Target, an autophagy-related protein from Pentapetalae: MQVIVEKAERSDIPDIDKKKYLVPADLTVGQFVYVVRKRIKLSAEKAIFVFVKNTLPPTAALMSAIYEENKDEDGFLYMTYSGENTFGSPSLQA

Starting nanobody, numbered sequentially along the chain: QVQLVESGGGLVQAGDSLRLSCAASGRTSSIYGMAWFRQAPGKEREFVAAISWSSGSTYYADSVRGRFTISKDNAKNTVNLRMNSLKSEDTAIYYCAATDEDFSGGASFEDLYDYWGQGTQVTVSS

Predicted structure:
């Protein structure tokens, strides 16, 4: 599955150095958030939120399920990361 | 803070067996999973096998399932890859990798791995 991760507009969170990922079917959302967090070198006390179509997916969900439900016509799943949760708290993301 | 050193590579003939070892040193108590990846000339690095340190669960790429066996030795902080029925397609540099993240799946995802060895060459001649 191909996934593109982009920073939300006007977020002060660091830029990511790799935006395009080939993700295995059995990776969870939580594992993927861990990878995104690590690539932006976010300090442990700071929050990150990773959205699909402006919604926070559950961390226990499989990336394959998110992909099938939300992939674009071009075959990519687009995700956005931010240091801010515009709806408050699904606190289950890291 | 974790260093990984691979050993056991070499030149063998098709059909032979070979055993790779990866020794971990440093802050090894933080390691939750270890894996082998390989990279053939002109190709992208690909997943071979992984083992969870806590559960002992193993994961294999389809291309090696049934031929390769990954195992761990907690007393020596080592992970081994026994490679049987080697084919010319197995020719590659084999890299050991380790991660602080416990596996629940996703073991083939290269970006999960925090620490990497320098690689050991395996060459399989026909």
């Amino acid at each position: 599955m191909q996934v593109i991760v982009e920073k939300a507009e006007r977020s002060d969170i660091p830029d990511i150095d790799k935006k395009k990922y080939l993700v295995p079917a059995d990776l969870t959302v939580g594992q993927f958030v861990y990878v995104v967090r690590k690539r932006i070198k976010l300090s442990a006390e700071k929050a990150i939120f990773v959205f699909v179509k402006n919604t926070l997916p559950p961390t226990a969900a499989l990336m394959s399920a998110i992909y099938e439900e939300n992939k674009d016509e071009d075959g990519f799943l687009y995700m956005t990361y931010s240091g801010e949760n515009t709806f408050g708290s699904p606190s289950l993301q890291a | 803070q974790v260093q990984l050193v691979e050993s056991g590579g070499g030149l063998v003939q098709a059909g032979d067996s070979l055993r790779l070892s990866c020794a971990a040193s440093g802050r090894t108590s933080s390691i939750y999973g270890m894996a082998w990846f390989r990279q053939a000339p002109g190709k992208e690095r690909e997943f071979v096998a992984a083992i969870s340190w806590s559960s002992g669960s193993t994961y294999y790429a389809d291309s090696v399932r049934g031929r390769f066996t990954i195992s761990k030795d907690n007393a020596k902080n080592t992970v081994n890859l026994r490679m049987n029925s080697l084919k010319s397609e197995d020719t590659a540099i084999y890299y050991c990798a380790a991660t602080d993240e416990d596996f629940s799946g996703g073991a083939s995802f290269e970006d999960l791995y925090d620490y990497w060895g320098q690689g050991t060459q395996v060459t399989v001649s026909s």

Every structure here is computed, and every verdict on binding is a prediction from a modeled interface rather than a measurement.

## Design 1

Q: Rate the binder substitution phenylalanine 109 to methionine: does it help, hurt, or stay neutral?

A: It is predicted to be about neutral, so the starting sequence remains the working design. Phe109, in the binder's CDR3 loop, rests against target Tyr21, Val23, Pro24, Leu27, Phe32 and Val35. Methionine reaches the same residues, which suggests that this hydrophobic patch accepts a flexible nonpolar chain as well as a ring.

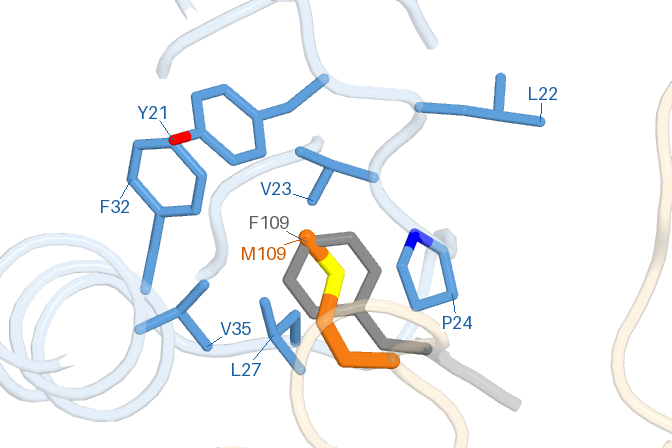
Phenylalanine 109 to methionine near target Tyr21, Leu27 and Val35, with the old side chain gray, the new one orange and target residues blue. Each close-up shows one of several predicted models, with close polar atoms joined by dashes; the text goes by what most predictions agree on, which may be fewer bonds.

## Design 2

Q: How would you describe the impact of leucine 112 to serine on binding?

A: Positive, by prediction, and this becomes the working design. Binder Leu112 lay against target Val35 and made a backbone hydrogen bond to target Lys38, whereas serine only grazes them. The pose shifts, and binder Glu101 gains a salt bridge to Lys38. The benefit may come from that rearrangement rather than from serine's own contacts.

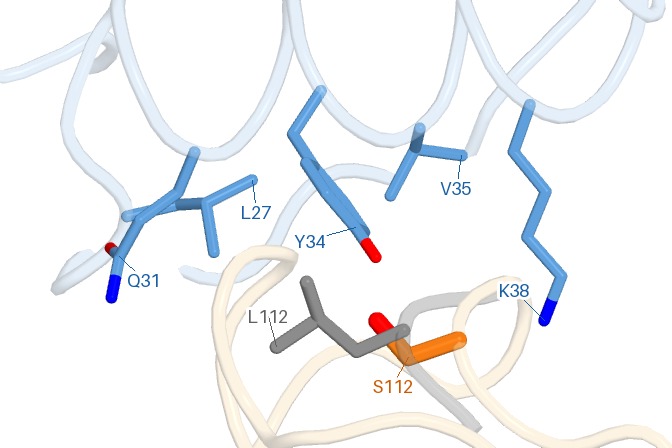
Leucine 112 to serine beside target Val35 and Lys38.

## Design 3

Q: Do aspartate 100 to leucine and serine 112 to phenylalanine make the binder weaker or stronger?

A: Much weaker, according to the model, so neither is kept. Binder Leu100 brushes target Tyr34, where aspartate had no stable contact. Phe112 settles against target Gln31 and Tyr34, but binder Glu101 loses its hydrogen bond to Tyr34 and its packing against target Lys38. The ring may disturb the arrangement around Glu101, though this pair alone cannot assign blame.

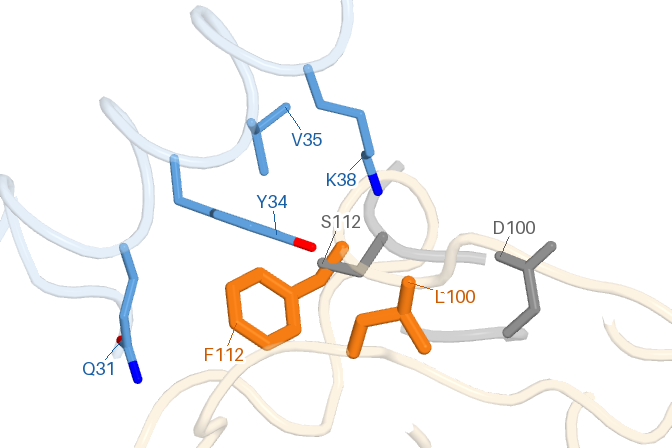
Serine 112 to phenylalanine and aspartate 100 to leucine, with target Gln31, Tyr34, Val35 and Lys38.

## Design 4

Q: Describe the change in predicted affinity resulting from aspartate 100 to leucine alone.

A: Predicted affinity holds roughly steady, and the working design is unchanged. Neither side chain makes lasting contact with the target. The loss in design 3 therefore seems to come from binder Phe112, alone or in combination with Leu100.

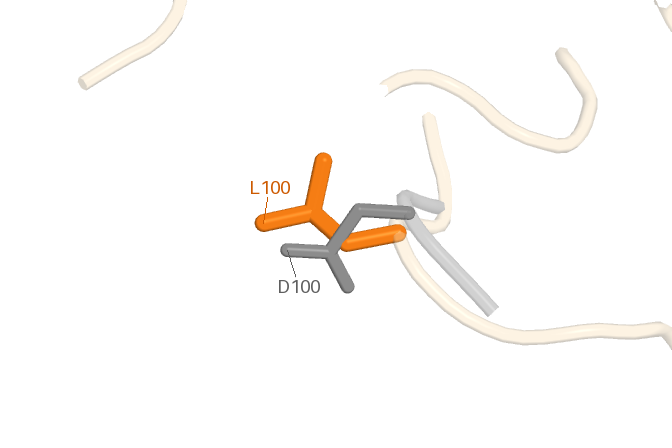
Aspartate 100 to leucine, with no target residue close enough to draw.

## Design 5

Q: Is there reason to worry about combining glutamate 101 to tyrosine, serine 104 to glycine and phenylalanine 109 to glycine?

A: Yes, binding is predicted to worsen sharply, and all are discarded. The model finds no reliable pose. Binder Glu101 had bonded to target Tyr34 and Lys38, Ser104 had leaned on Tyr34, and Phe109 had covered the hydrophobic patch. Glycine has no side chain to cover that patch, making it a plausible but unproven cause.

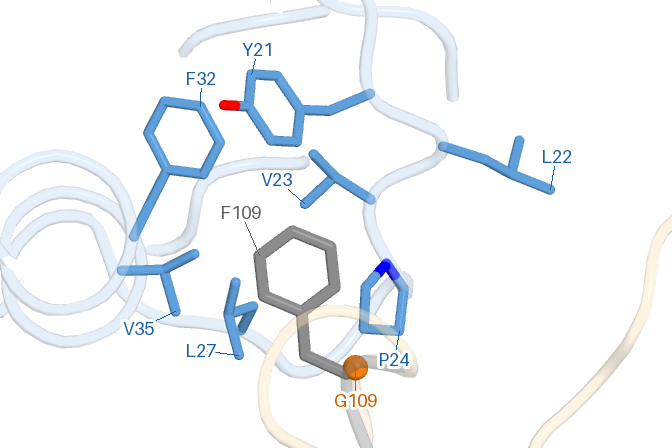
Phenylalanine 109 to glycine, laid onto the earlier pose near target Tyr21, Leu27 and Val35.

## Design 6

Q: Rate glycine 106 to glutamate, serine 108 to arginine and serine 112 to isoleucine together: helpful, harmful, or neutral?

A: Very harmful, by prediction, so the working design stays. No dependable pose emerges. Binder Gly106 had sat lightly against target Leu27 and Gln31, Ser108 had hydrogen-bonded to target Asp26, and Ser112 had grazed target Val35. Larger side chains may crowd these sites, and Glu106 could repel Asp26.

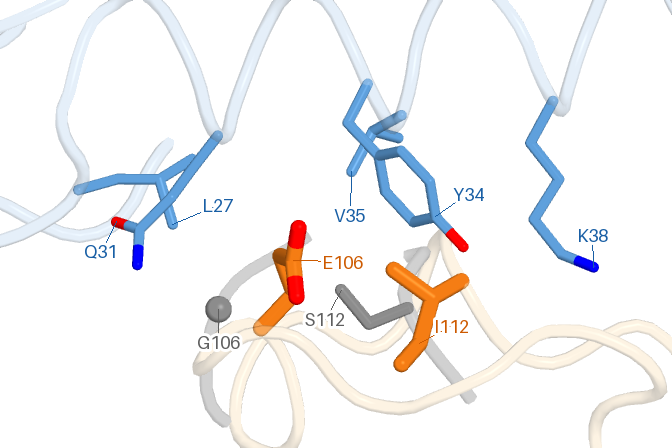
Glycine 106 to glutamate and serine 112 to isoleucine, with target Leu27, Gln31 and Val35.

## Design 7

Q: How would you describe the impact of glutamate 101 to tyrosine, aspartate 102 to phenylalanine and glycine 105 to serine?

A: Strongly negative, most likely, as modeled, and none is kept. The binder can no longer be placed with confidence. Its Glu101 salt bridge to target Lys38 is removed, while Asp102 and Gly105 had only skimmed the target helix around Tyr34. The contacts do not reveal which substitution matters.

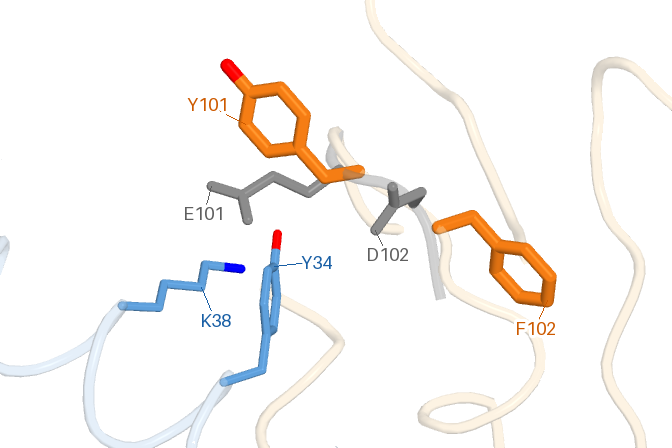
Glutamate 101 to tyrosine and aspartate 102 to phenylalanine, laid onto the earlier pose beside target Tyr34 and Lys38.

## Design 8

Q: Does serine 104 to aspartate make the binder weaker or stronger?

A: Much weaker, the model predicts, so serine stays. Binder Ser104 rested on target Tyr34, whereas aspartate only just reaches target Gln31. Binder Glu101 also loses its salt bridge to target Lys38. Another negative charge in this already acidic stretch of CDR3 may push the loop out of position.

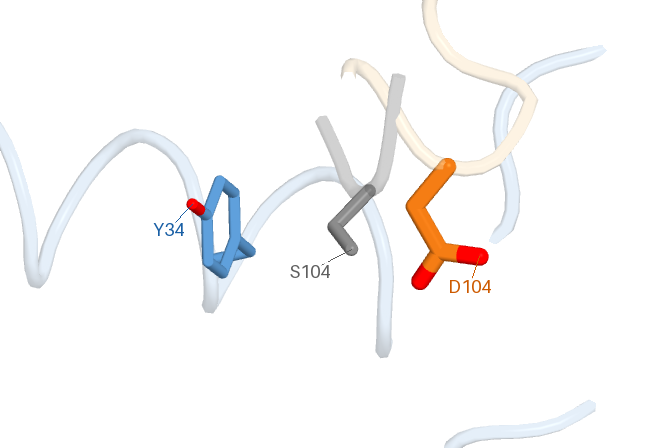
Serine 104 to aspartate beside target Tyr34.

## Design 9

Q: Describe the change in predicted affinity from glutamate 101 to tyrosine, glutamate 110 to glycine and serine 112 to leucine.

A: Predicted affinity rises, and all three enter the working design. In a shifted pose, binder Tyr101 gives up glutamate's salt bridge to target Lys38, lies against target Gly30, Gln31 and Tyr34, and hydrogen-bonds to the Gly30 backbone. A ring probably suits the flat surface that a glycine leaves on a helix.

Binder Leu112 meets Gln31, while position 110 stays clear of the target. Binder Gly105 and Gly106 recover the starting design's backbone hydrogen bonds to target Gln31 and Asp26. No single substitution can take the credit, but Tyr101, also present in designs 5 and 7, is evidently acceptable in this setting.

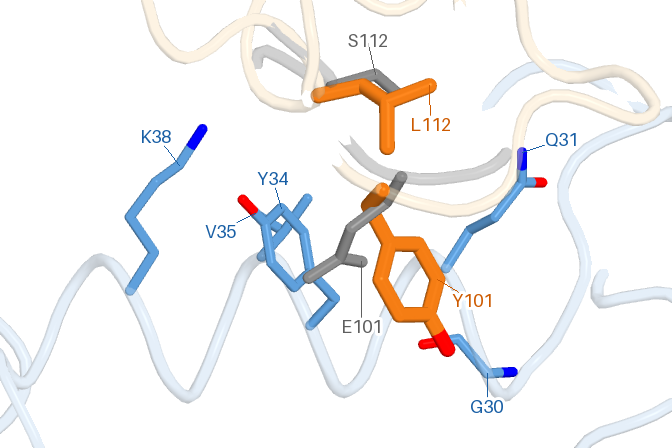
Glutamate 101 to tyrosine and serine 112 to leucine near target Gly30, Gln31 and Tyr34, with the old binder laid onto the new pose.

## Design 10

Q: Is there reason to worry about serine 108 to glycine with phenylalanine 109 to tyrosine?

A: Yes, binding is predicted to worsen, so both are dropped. Binder position 108 loses its faint contact with target Pro24. Tyr109 keeps part of the hydrophobic patch but loses target Tyr21 and Phe32, and binder Asp111 loses its salt bridge to target Arg39. The hydroxyl may suit this nonpolar site poorly, although Gly108 could also contribute.

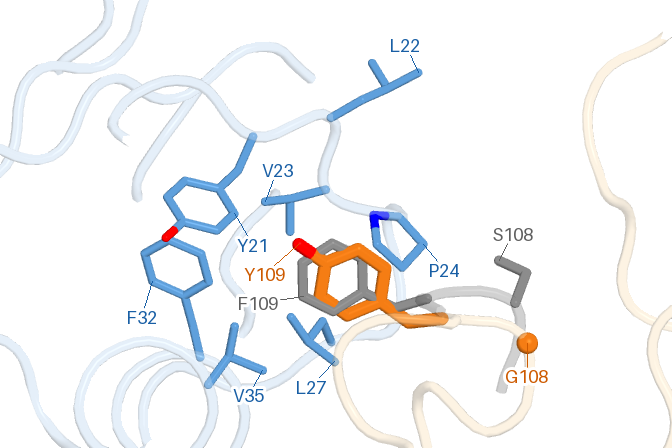
Phenylalanine 109 to tyrosine and serine 108 to glycine, with target Tyr21, Pro24 and Phe32.

## Design 11

Q: Rate glycine 106 to methionine, serine 108 to leucine and aspartate 111 to tyrosine together: helpful, harmful, or neutral?

A: They are predicted to be very harmful and are not carried forward. No trustworthy pose is found. Binder Ser108 had little contact to lose, but Gly106 had bonded through its backbone to target Asp26, and Asp111 had paired with target Lys18 and Arg39. Tyrosine cannot form those salt bridges, and methionine may obstruct the backbone's close approach.

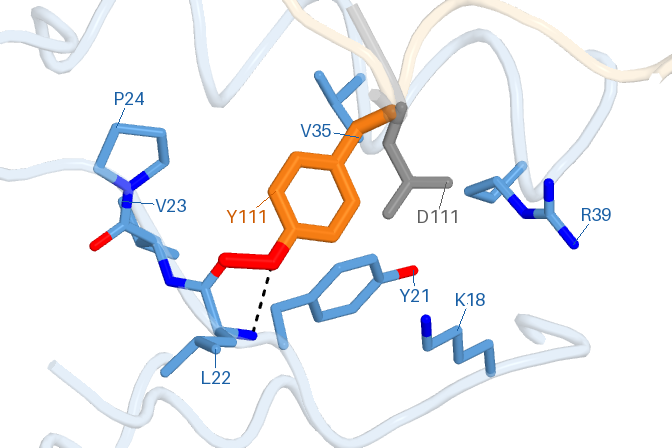
Aspartate 111 to tyrosine near target Lys18, Tyr21 and Arg39.

## Design 12

Q: How would you describe the impact of aspartate 102 to glycine with glycine 106 to phenylalanine?

A: Strongly negative in the prediction, and the working design stands. The pose becomes uncertain. Binder Asp102 and Gly106 had used their backbones to hydrogen-bond to target Gln31 and Asp26, respectively. Glycine at 102 could loosen the loop, while a ring at 106 may not fit so close to the target.

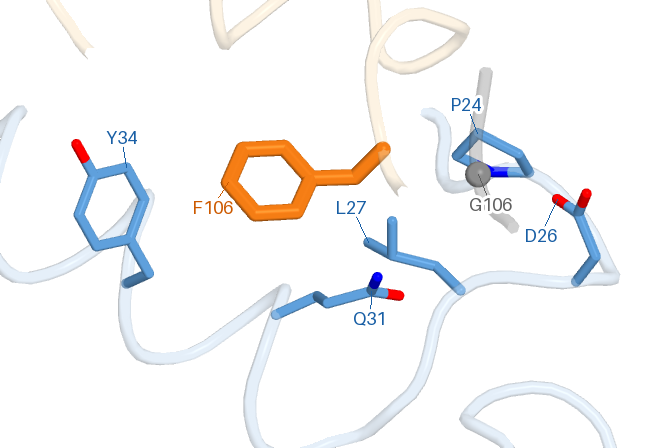
Glycine 106 to phenylalanine near target Asp26, Leu27 and Gln31.

## Design 13

Q: Do tyrosine 101 to tryptophan, glycine 105 to tyrosine and aspartate 111 to leucine make the binder weaker or stronger?

A: Far weaker, as computed, so all are rejected. The model settles on no convincing pose. The binder loses the Tyr101 hydroxyl near target Gly30 and the Asp111 charge facing target Lys18 and Arg39. It also gains bulk where Gly105 bonded to target Gln31. Any of these could contribute.

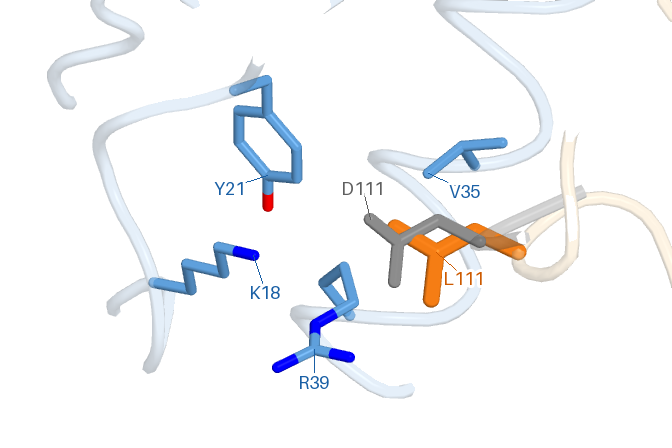
Aspartate 111 to leucine with target Lys18, Tyr21, Val35 and Arg39.

## Design 14

Q: Describe the change in predicted affinity from threonine 99 to valine with leucine 112 to phenylalanine.

A: Predicted affinity rises, and both join the working design. Binder Val99, like threonine, only grazes target Tyr34. Where Leu112 met just target Gln31, Phe112 spreads across Gln31, Tyr34 and Val35 and adds a backbone hydrogen bond to target Lys38. That broader coverage is the likelier explanation, though it is not tested alone. Phe112 fared badly in design 3, so its value seems to depend on its neighbors, perhaps Tyr101 in place of Glu101.

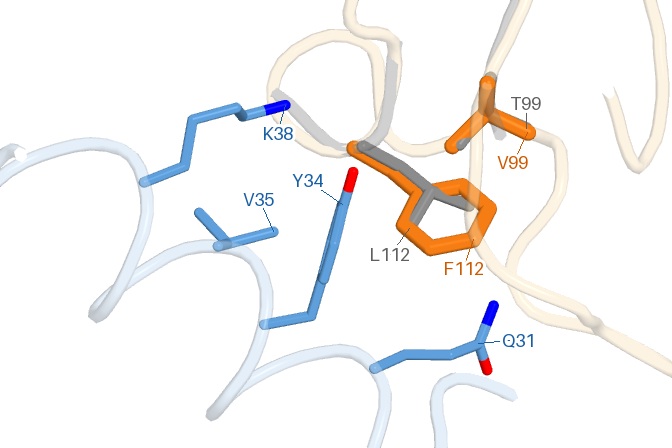
Leucine 112 to phenylalanine and threonine 99 to valine, with target Gln31, Tyr34, Val35 and Lys38.

## Design 15

Q: Is there reason to worry about aspartate 100 to leucine in the present working design?

A: Yes, binding is predicted to worsen greatly, so aspartate stays. Binder Asp100 only brushes target Tyr34, yet replacing it leaves no reliable pose, which the contacts do not explain. Leucine was neutral alongside Ser112 in design 4, so Asp100 may support the loop shape needed with Phe112.

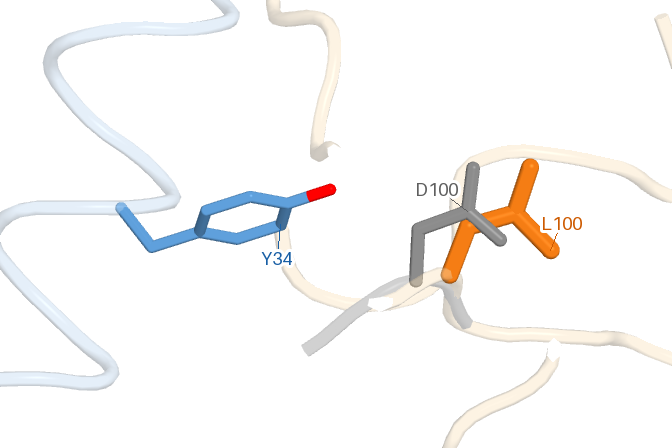
Aspartate 100 to leucine, laid onto the earlier pose beside target Tyr34.

## Design 16

Q: Rate tyrosine 101 to leucine, glycine 106 to tyrosine and phenylalanine 109 to tyrosine together: helpful, harmful, or neutral?

A: Very harmful, the model predicts, and none is kept. The binding pose is unresolved. Binder Leu101 lacks a hydroxyl for target Gly30, Tyr106 adds bulk near target Asp26, and Tyr109 brings a polar group to the hydrophobic patch. Their separate effects are unknown.

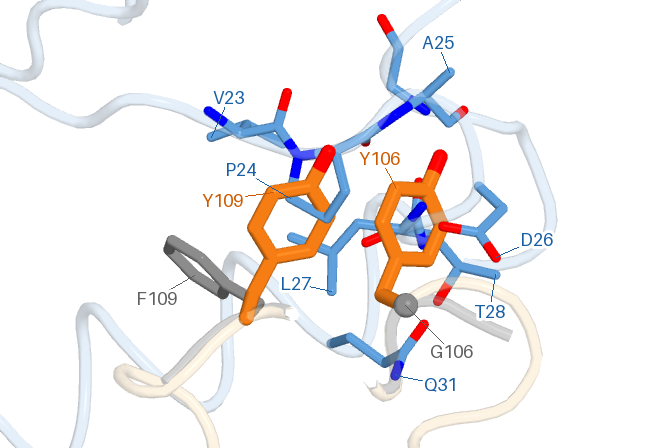
Phenylalanine 109 to tyrosine and glycine 106 to tyrosine, laid onto the earlier pose near target Pro24, Asp26 and Leu27.

## Design 17

Q: How would you describe the impact of aspartate 100 to leucine with glycine 110 to glutamate?

A: Strongly negative, as modeled, so the working design is retained. Again no secure pose appears. Binder Gly110 had no stable target contact, and Asp100 only a faint one with target Tyr34. Leu100 was enough to cause such a loss in design 15, and restoring Glu110 does not rescue it.

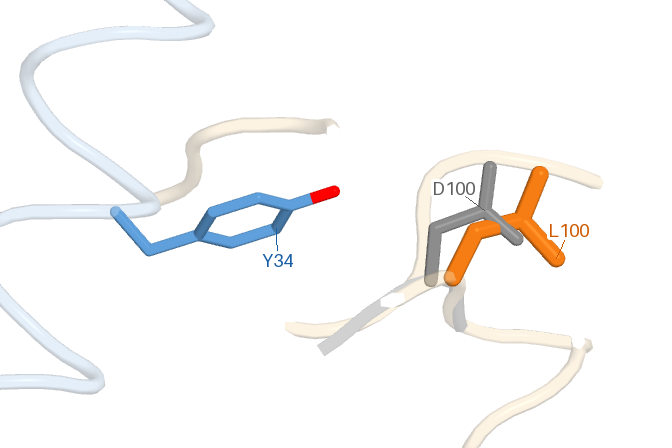
Aspartate 100 to leucine, laid onto the earlier pose next to target Tyr34.

## Design 18

Q: Does phenylalanine 112 to tyrosine make the binder weaker or stronger?

A: Much weaker, by prediction, so phenylalanine stays. Binder Tyr112 keeps the ring's contacts and adds a hydrogen bond to target Gln31. However, binder Tyr101 loses its hydrogen bond to target Gly30 and its packing on Gly30 and Gln31. The new hydroxyl appears to displace a neighbor whose contacts are worth more.

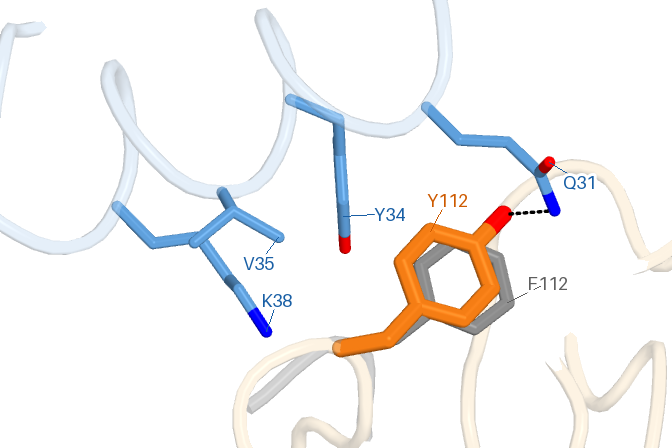
Phenylalanine 112 to tyrosine with target Gln31, Tyr34, Val35 and Lys38.

## The best design

Design 14 is the best overall, predicted to bind far better than the start. It carries threonine 99 to valine, glutamate 101 to tyrosine, glutamate 110 to glycine and leucine 112 to phenylalanine.

Its sequence: QVQLVESGGGLVQAGDSLRLSCAASGRTSSIYGMAWFRQAPGKEREFVAAISWSSGSTYYADSVRGRFTISKDNAKNTVNLRMNSLKSEDTAIYYCAAVDYDFSGGASFGDFYDYWGQGTQVTVSS

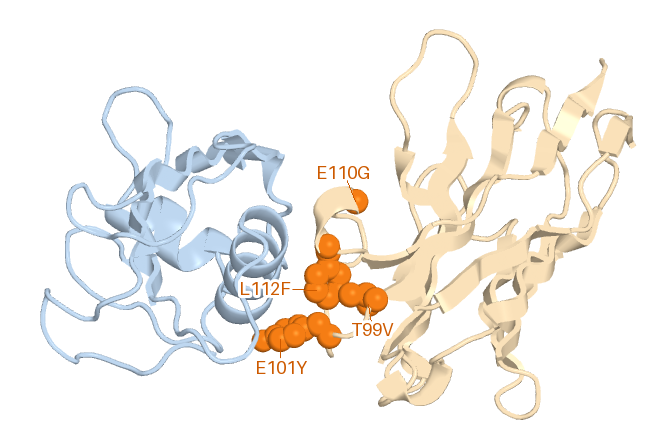
The final complex, with the target pale blue, the binder pale orange and side chains that differ from the start as orange spheres.

## What this target wants

The predictions favor a CDR3 that covers the target helix from Gly30 to Arg39 and the hydrophobic patch beside it. Binder position 109 needs a sizable nonpolar side chain against target Tyr21, Val23, Pro24, Leu27 and Val35. Phenylalanine serves, and methionine matched it in the starting design. On the helix, the favored pairing is binder Tyr101, bonded to the target Gly30 backbone, with Phe112 across target Gln31, Tyr34 and Val35.

The best design also keeps acidic binder residues opposite the target's positive charges, Asp111 at Lys18 and Asp114 at Lys38. Binder Gly105 and Gly106 bring the backbone close to target Gln31 and Asp26. Every design replacing Asp111 or either glycine is predicted to be far worse, though always with other substitutions present.

In the binder, the predictions argue against tyrosine at 112, leucine at 100 alongside Phe112, and aspartate at 104, tested only with Glu101. Less directly, they disfavor glycine or tyrosine at 109. A new contact seems to help only when the rest of the loop can keep its hold on the target.